Mutating a minibinder against an oomycete YbaK domain protein

The target is a YbaK/aminoacyl-tRNA synthetase-associated domain-containing protein from Oomycota.

Target sequence: MTTTEEVTTRLSAAQKRLTALERTLDDLEGVKRVKQHLQREKLSSAALKTAPSDYNAWTLAQRAKLLGCAIPHLCKSIVVENVACTNSGVEDPLNSRYYCVVLQYNSKLDAEQLRRFVRDNIPEVDRPSRKKFNFQHAPGEVSEELTGFGHNGVSTFGMKTRIPVVVAGDVAALKPSFLWLGGGAESVKLRISVQDLVKALGARVADGITTLRTDLDNE

Starting binder sequence: MLFSRFRRLRSRLDRVENADDDDFSNPEVVEDLFEIYEELEELEESIENEEGREERDELIEEILR

Structure prediction before any mutation:
């Protein structure tokens, strides 16, 4: 005999299982959007590479070995929200509610320095007070809705919503001047020159917004 | 084919979820849930096993070409 509680429990389980299956299609669509964006910008230096399914559980050294680069070239894209923003959306790139920040995996974002960078770049006559700037990581649900990418697959290319992009100064200072970042799916990575990324996306370079992670030095 | 199966299964699951809670003894609702579970199992076997993961990776590589 099936009870209401038993049916409700099975429905919840079925929803979770179907969502997991649907992730496969979302990954294919994400990679497609990234590739199409790169093609529209004619970025011949860009390369997409598949990675093993457990790549994100590897150490940075293991990831760098697979990709043939030094650890500082391993980068990620994160969506941050100015939760105190005077604007509700992303239409004003100088004072946007959301930013996509490109930074190295061996670094962490300094939210106070990002606040200074964003605020200082607004013309003085339009510049809100400092209390109108409070940057936090966007919730995963918000990031996915804005970018169209799931966890570990966020790319600066192919986003469903054109979020203003900020590149950490340490990324812009890389030698050789290239980076690896997400390619639209958990198993896909994008290699691109820093110059091409900045030019194609109209990205701004923000010096001093990151600090090295101490947990990677085995202190 | 996978896209149409996912879409159909999503639609069927949404319909069962939107049924009146008092109707969970309804044979039609219970039968739909059973069929949904059978289809989930079939899809999971075709996608989540080693062959399915390899097919997904091949599709990604084709997109990347």
């Amino acid at each position: 005999m099936t009870t209401t509680e038993e049916v409700t429990t099975r429905l919840s389980a079925a929803q979770k299982r179907l969502t997991a299956l649907e992730r496969t299609l979302d990954d294919l669509e994400g990679v497609k959007r990234v590739k199409q964006h790169l093609q529209r910008e004619k970025l011949s230096s860009a390369a997409l590479k598949t990675a093993p399914s457990d790549y994100n559980a590897w150490t940075l050294a293991q990831r760098a070995k697979l990709l043939g680069c030094a650890i500082p070239h391993l980068c990620k894209s994160i969506v941050v929200e100015n939760v105190a923003c005077t604007n509700s959306g992303v239409e004003d790139p100088l004072n946007s509610r959301y930013y996509c920040v490109v930074l190295q995996y061996n670094s962490k974002l300094d939210a106070e320095q990002l606040r200074r960078f964003v605020r200082d770049n607004i013309p003085e006559v339009d510049r809100p007070s400092r209390k109108k700037f409070n940057f936090q990581h966007a919730p995963g649900e918000v990031s996915e809705e804005l970018t169209g990418f799931g966890h570990n697959g966020v790319s600066t290319f192919g986003m469903k919503t054109r979020i203003p992009v900020v590149v950490a100064g340490d990324v812009a200072a890389l030698k050789p001047s290239f980076l690896w970042l997400g390619g639209g799916a958990e198993s896909v990575k994008l290699r691109i020159s820093v110059q091409d990324l900045v030019k194609a996306l109209g990205a701004r370079v923000a010096d001093g917004i990151t600090t090295l992670r101490t947990d990677l030095d085995n202190e | 084919m996978l896209f149409s199966r996912f879409r159909r299964l999503r639609s069927r699951l949404d319909r069962v979820e939107n049924a009146d809670d008092d109707d969970f003894s309804n044979p039609e609702v219970v039968e739909d849930l059973f069929e949904i579970y059978e289809e989930l199992e079939e899809l999971e076997e075709s996608i989540e096993n080693e062959e399915g993961r390899e097919e997904r990776d091949e599709l990604i590589e084709e997109i990347l070409r």

Every structure and binding outcome here comes from a prediction of the interface, and none is measured.

Step 1 makes the mutation E17T in the binder's first helix, and computed binding goes down. E17 hydrogen-bonds to target Q15, and threonine may be too short to do the same. The mutant cannot be placed reliably on the target, so this remains a guess. The starting design stays the running best.

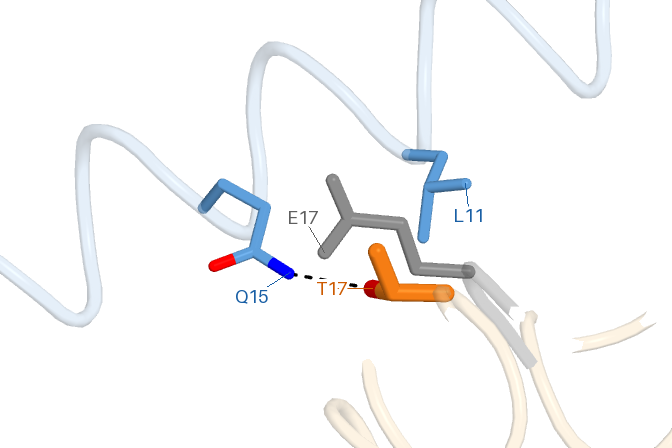
Binder mutation E17T, with the old side chain in gray, the new one in orange and target L11 and Q15 in blue. Only one of the repeated predictions is pictured each time, with dashes for its possible hydrogen bonds; the text goes by what most predictions agree on, which may be fewer bonds.

Step 2 tries L13Y in the same helix, and the result is expected to be a stronger binder. Like leucine, tyrosine lies against target L11, A14, Q15 and L18, but it adds a hydrogen bond to the L11 backbone. A ring that preserves nonpolar packing while offering a hydroxyl plausibly suits this patch. Elsewhere, binder L2, F3 and F6 gain contacts, while binder R10 and E17 lose their hydrogen bonds to target Q15. L13Y is carried forward.

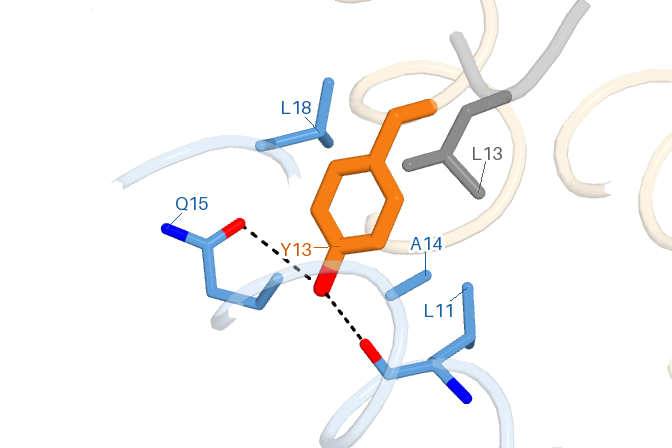
L13Y with target L11, A14, Q15 and L18.

In step 3, R65I changes the binder's last residue, and computed binding goes up. Neither side chain holds a lasting contact with the target, so the effect is probably indirect. In the binder's third helix, E50 and E51 now rest on target L28 and T24, respectively, and E54 forms a salt bridge with target K35. R65I joins the running best.

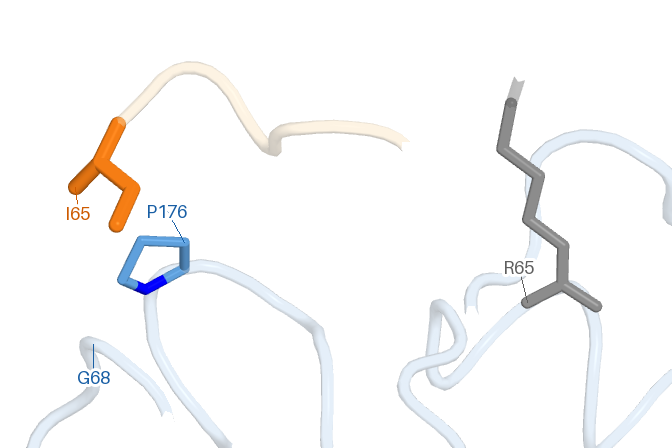
R65I with target G68 and P176, the old binder overlaid on the new pose.

Step 4 puts E61G in the binder's tail, leaving computed binding about level. The glutamate only grazes target A47, and glycine grazes A46 and A47, so there seems little to lose by removing the side chain. E61 stays.

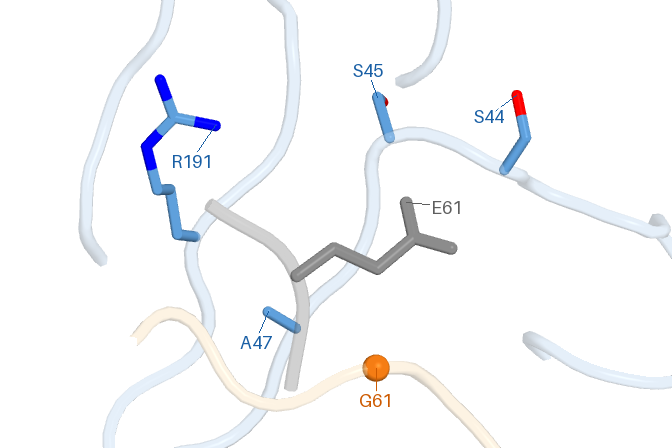
E61G with target S44, S45, A47 and R191.

With F3R in the first helix, step 5 yields what is expected to be a stronger binder. Arginine keeps the phenylalanine's contact with target L25 and adds salt bridges to target D26 and E29. Its hydrocarbon stem and positive tip likely fit a site where a leucine sits beside acidic residues. F3R is kept.

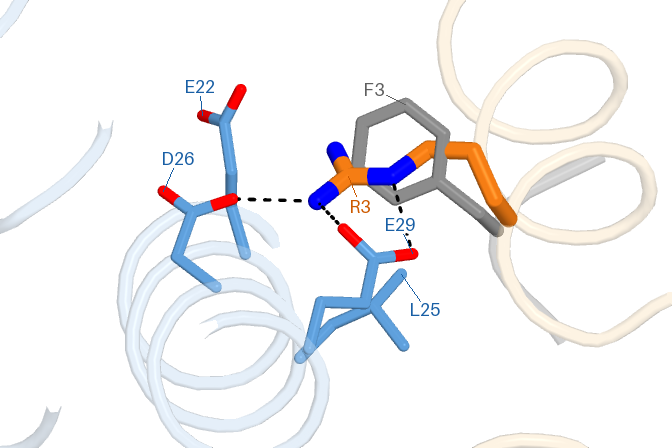
F3R with target E22, L25, D26 and E29.

Step 6 introduces F34N/E54Q in the third helix, and computed binding rises. F34 has no stable partner, whereas N34 hydrogen-bonds to target R10. Q54 stays against target L28, trades contact with K32 for V31, and replaces the K35 salt bridge with backbone-mediated hydrogen bonds to L28 and K35. Binder E50 also loses a salt bridge to target K32. The new hydrogen bonds may outweigh the lost charge pairs, but neither mutation can be credited separately. Both enter the running best.

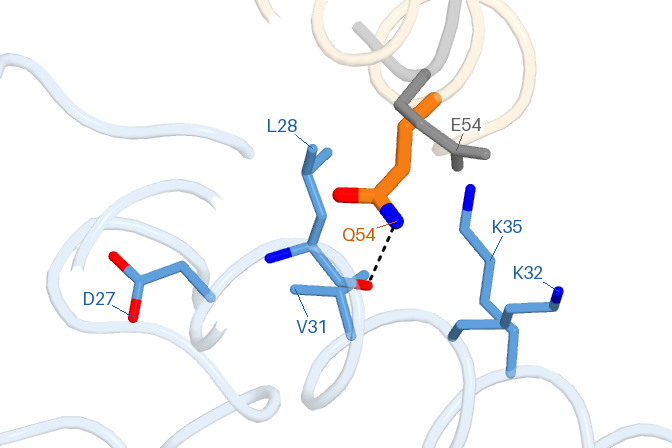
E54Q with target D27, L28, V31, K32 and K35.

Step 7 tests E62W in the tail, and computed binding hardly moves. Glutamate brushes target A46 and tryptophan brushes target R191, so the large ring apparently finds little to grip. The mutation is dropped.

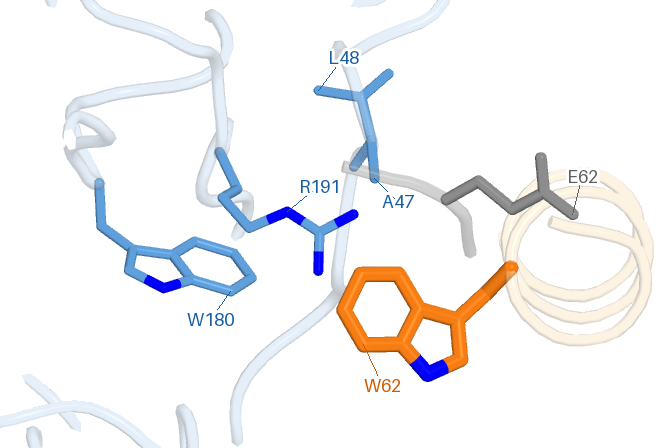
E62W with target A47, L48, W180 and R191, the old binder overlaid on the new pose.

Step 8 places L40D in the third helix, and this design is expected to be a far weaker binder. Leucine sits against target A14, R17 and L18. Aspartate retains only R17, with which it forms a salt bridge, while binder Y37 gains a hydrogen bond to the target A14 backbone. These additions probably cannot repay the cost of losing hydrophobic packing and pulling a charge out of water. L40 stays.

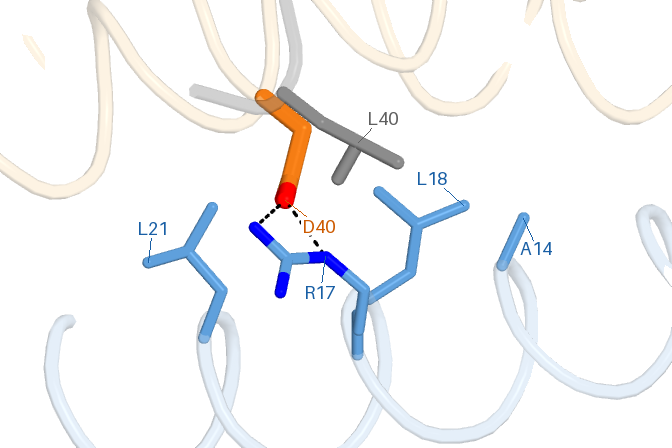
L40D with target A14, R17, L18 and L21.

Step 9 combines two loop mutations, D20H/E62W, with no appreciable change in computed binding. Binder position 20 engages the target with neither side chain. This time W62 settles against target L38, Q39, A46 and L48, and binder R10 meets target L18. The added contacts bring no predicted benefit, and the different placement of W62 in step 7 suggests they are not dependable. Neither mutation is kept.

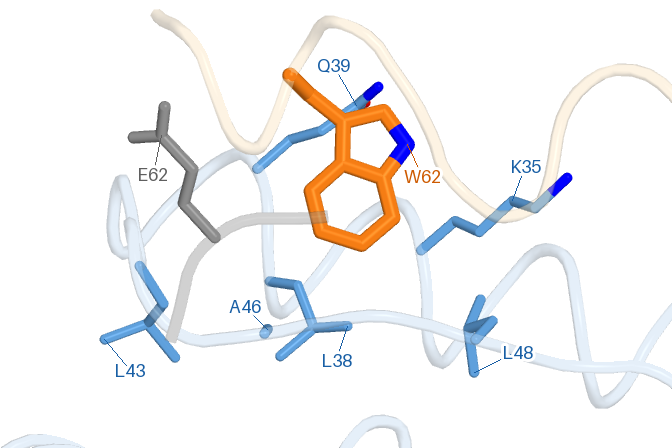
E62W with target K35, L38, Q39, L43, A46 and L48, the old binder overlaid on the new pose.

In step 10, V30M/I60S leaves computed binding much the same. In the third helix, V30 skims target V7 and R10, whereas methionine lies more fully against target E6 and R10, and binder V29 picks up V7. In the tail, serine loses the isoleucine's faint contact with target A47 and L48. The effects may be small or may cancel, and the running best is unchanged.

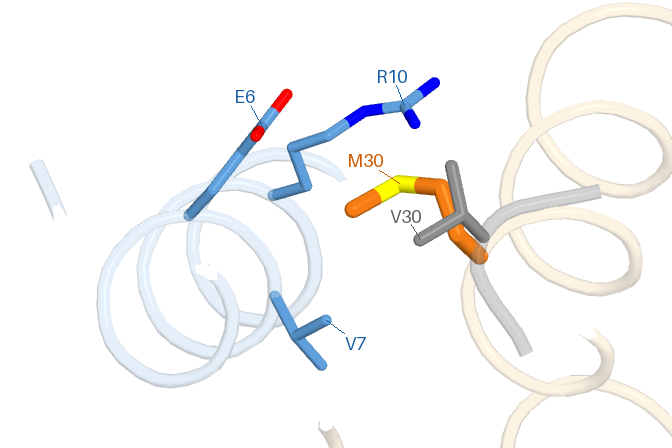
V30M with target E6, V7 and R10.

Step 11 makes Y37V in the third helix, and computed binding holds roughly steady. Tyrosine contacts target R10 and A14 and hydrogen-bonds to that arginine's backbone, while valine scarcely reaches target R10 and R17. Binder I65 gains a contact with target F178, which might compensate, or Y37 may matter less than its contacts suggest. Y37 is retained.

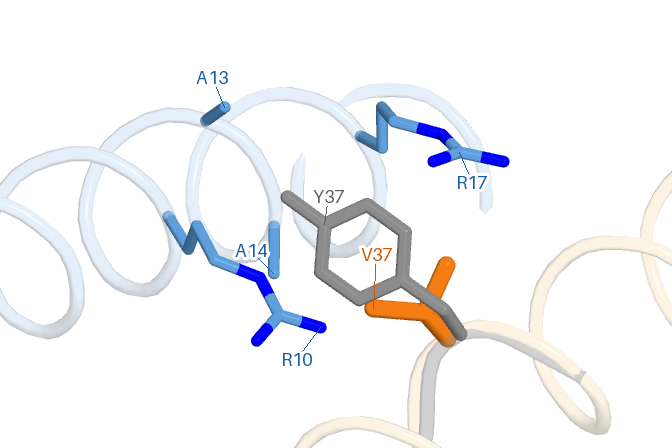
Y37V with target R10, A13, A14 and R17.

The design in step 12, D20H/I65L, is expected to bind about as well as the running best. Neither loop position has a persistent target contact before or after, which fits that outcome. Both mutations are set aside.

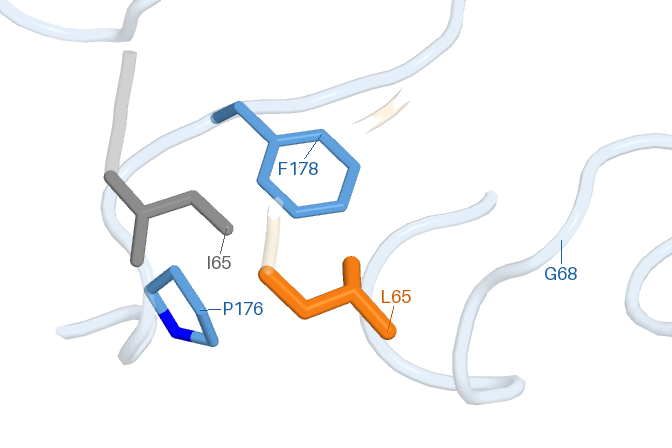
I65L with target G68, P176 and F178, the old binder overlaid on the new pose.

Step 13 brings N26L to the loop after the second helix, and computed binding is essentially unchanged. Leucine reaches target T3, where asparagine has no regular partner. However, binder V16 loses target L11, and binder F24 loses target T4 and V7, so one patch of packing seems to be traded for another. N26 stays.

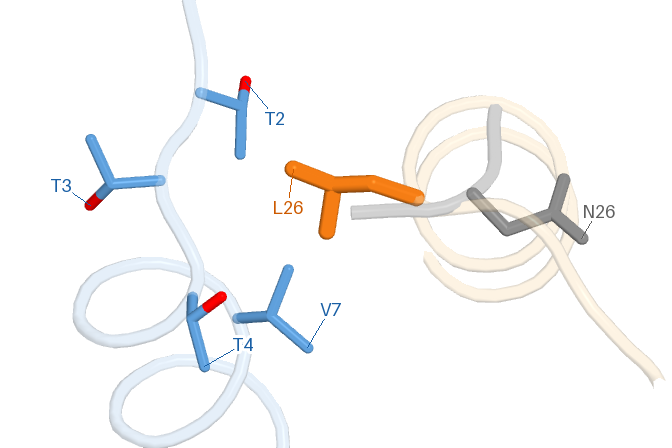
N26L with target T2, T3, T4 and V7.

Step 14 shortens a tail side chain with I63V, making little difference to computed binding. A glancing contact with target S45 becomes one with S44, suggesting a peripheral position. The mutation is not adopted.

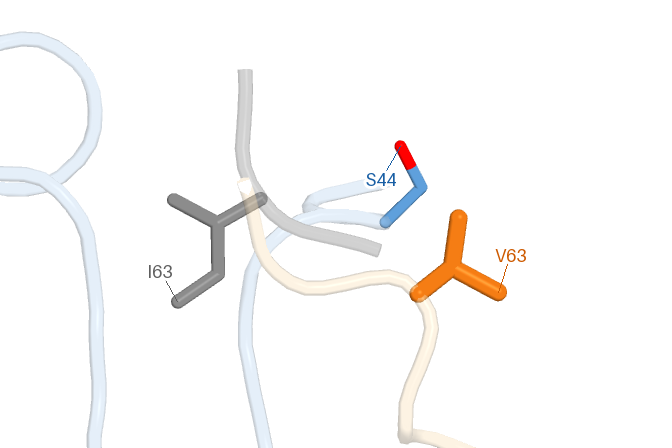
I63V with target S44, the old binder overlaid on the new pose.

Step 15 applies L9W/L33Q, and computed binding goes down sharply. In the running best, L9 in the first helix touches target L18, and L33 in the third nestles against target V7, R10 and L11. The mutant has no trustworthy pose. Tryptophan may be too bulky, or glutamine too polar, but their effects cannot be separated. Both leucines stay.

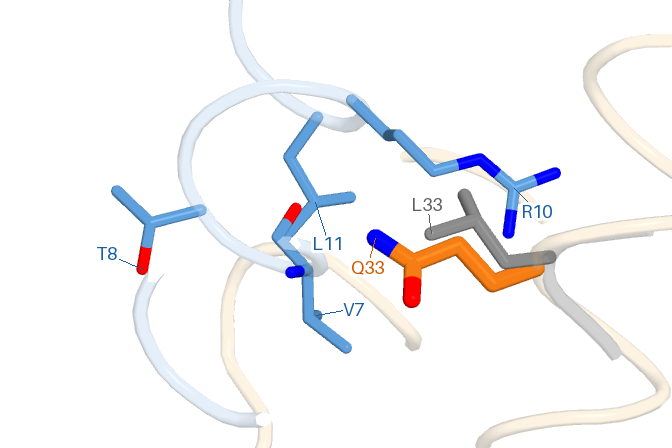
L33Q with target V7, T8, R10 and L11, the variant overlaid on the earlier design's pose.

The best design overall carries F3R/L13Y/F34N/E54Q/R65I and is expected to be a far stronger binder than the starting design.

Final binder sequence: MLRSRFRRLRSRYDRVENADDDDFSNPEVVEDLNEIYEELEELEESIENEEGRQERDELIEEILI

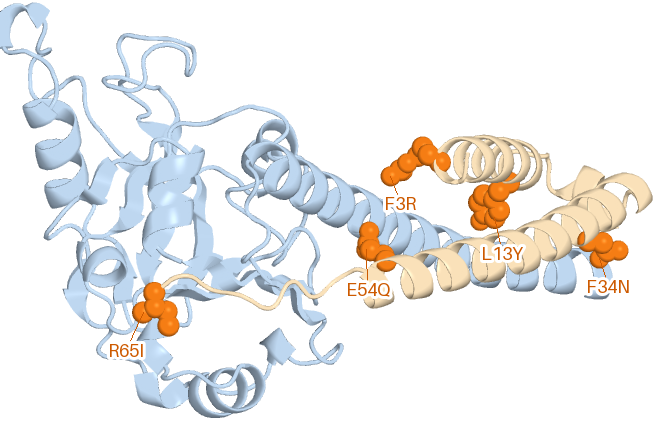
The final complex, with the target pale blue, the binder pale orange and side chains that differ from the start as orange spheres.

For this target, the predictions favor a binder whose first and third helices cover the nonpolar stripe of target V7, L11, A14, L18, L21, L25 and L28. Binder F6, L9, L33, L40, L43 and I47 supply hydrophobic side chains there, with the clearest evidence for L40. They also favor tyrosine at binder position 13, which both packs and hydrogen-bonds, and arginine at position 3, facing target D26 and E29. The neutral amides at binder 34 and 54 are favored as a pair, and isoleucine is preferred to arginine at 65, probably indirectly.

The predictions argue against aspartate at binder 40, even with a salt bridge on offer, against L9W/L33Q together, and against E17T in the starting design. Extra contacts from the loops bring no computed gain, so the favored approach is to preserve the hydrophobic center and match polar groups along its edges.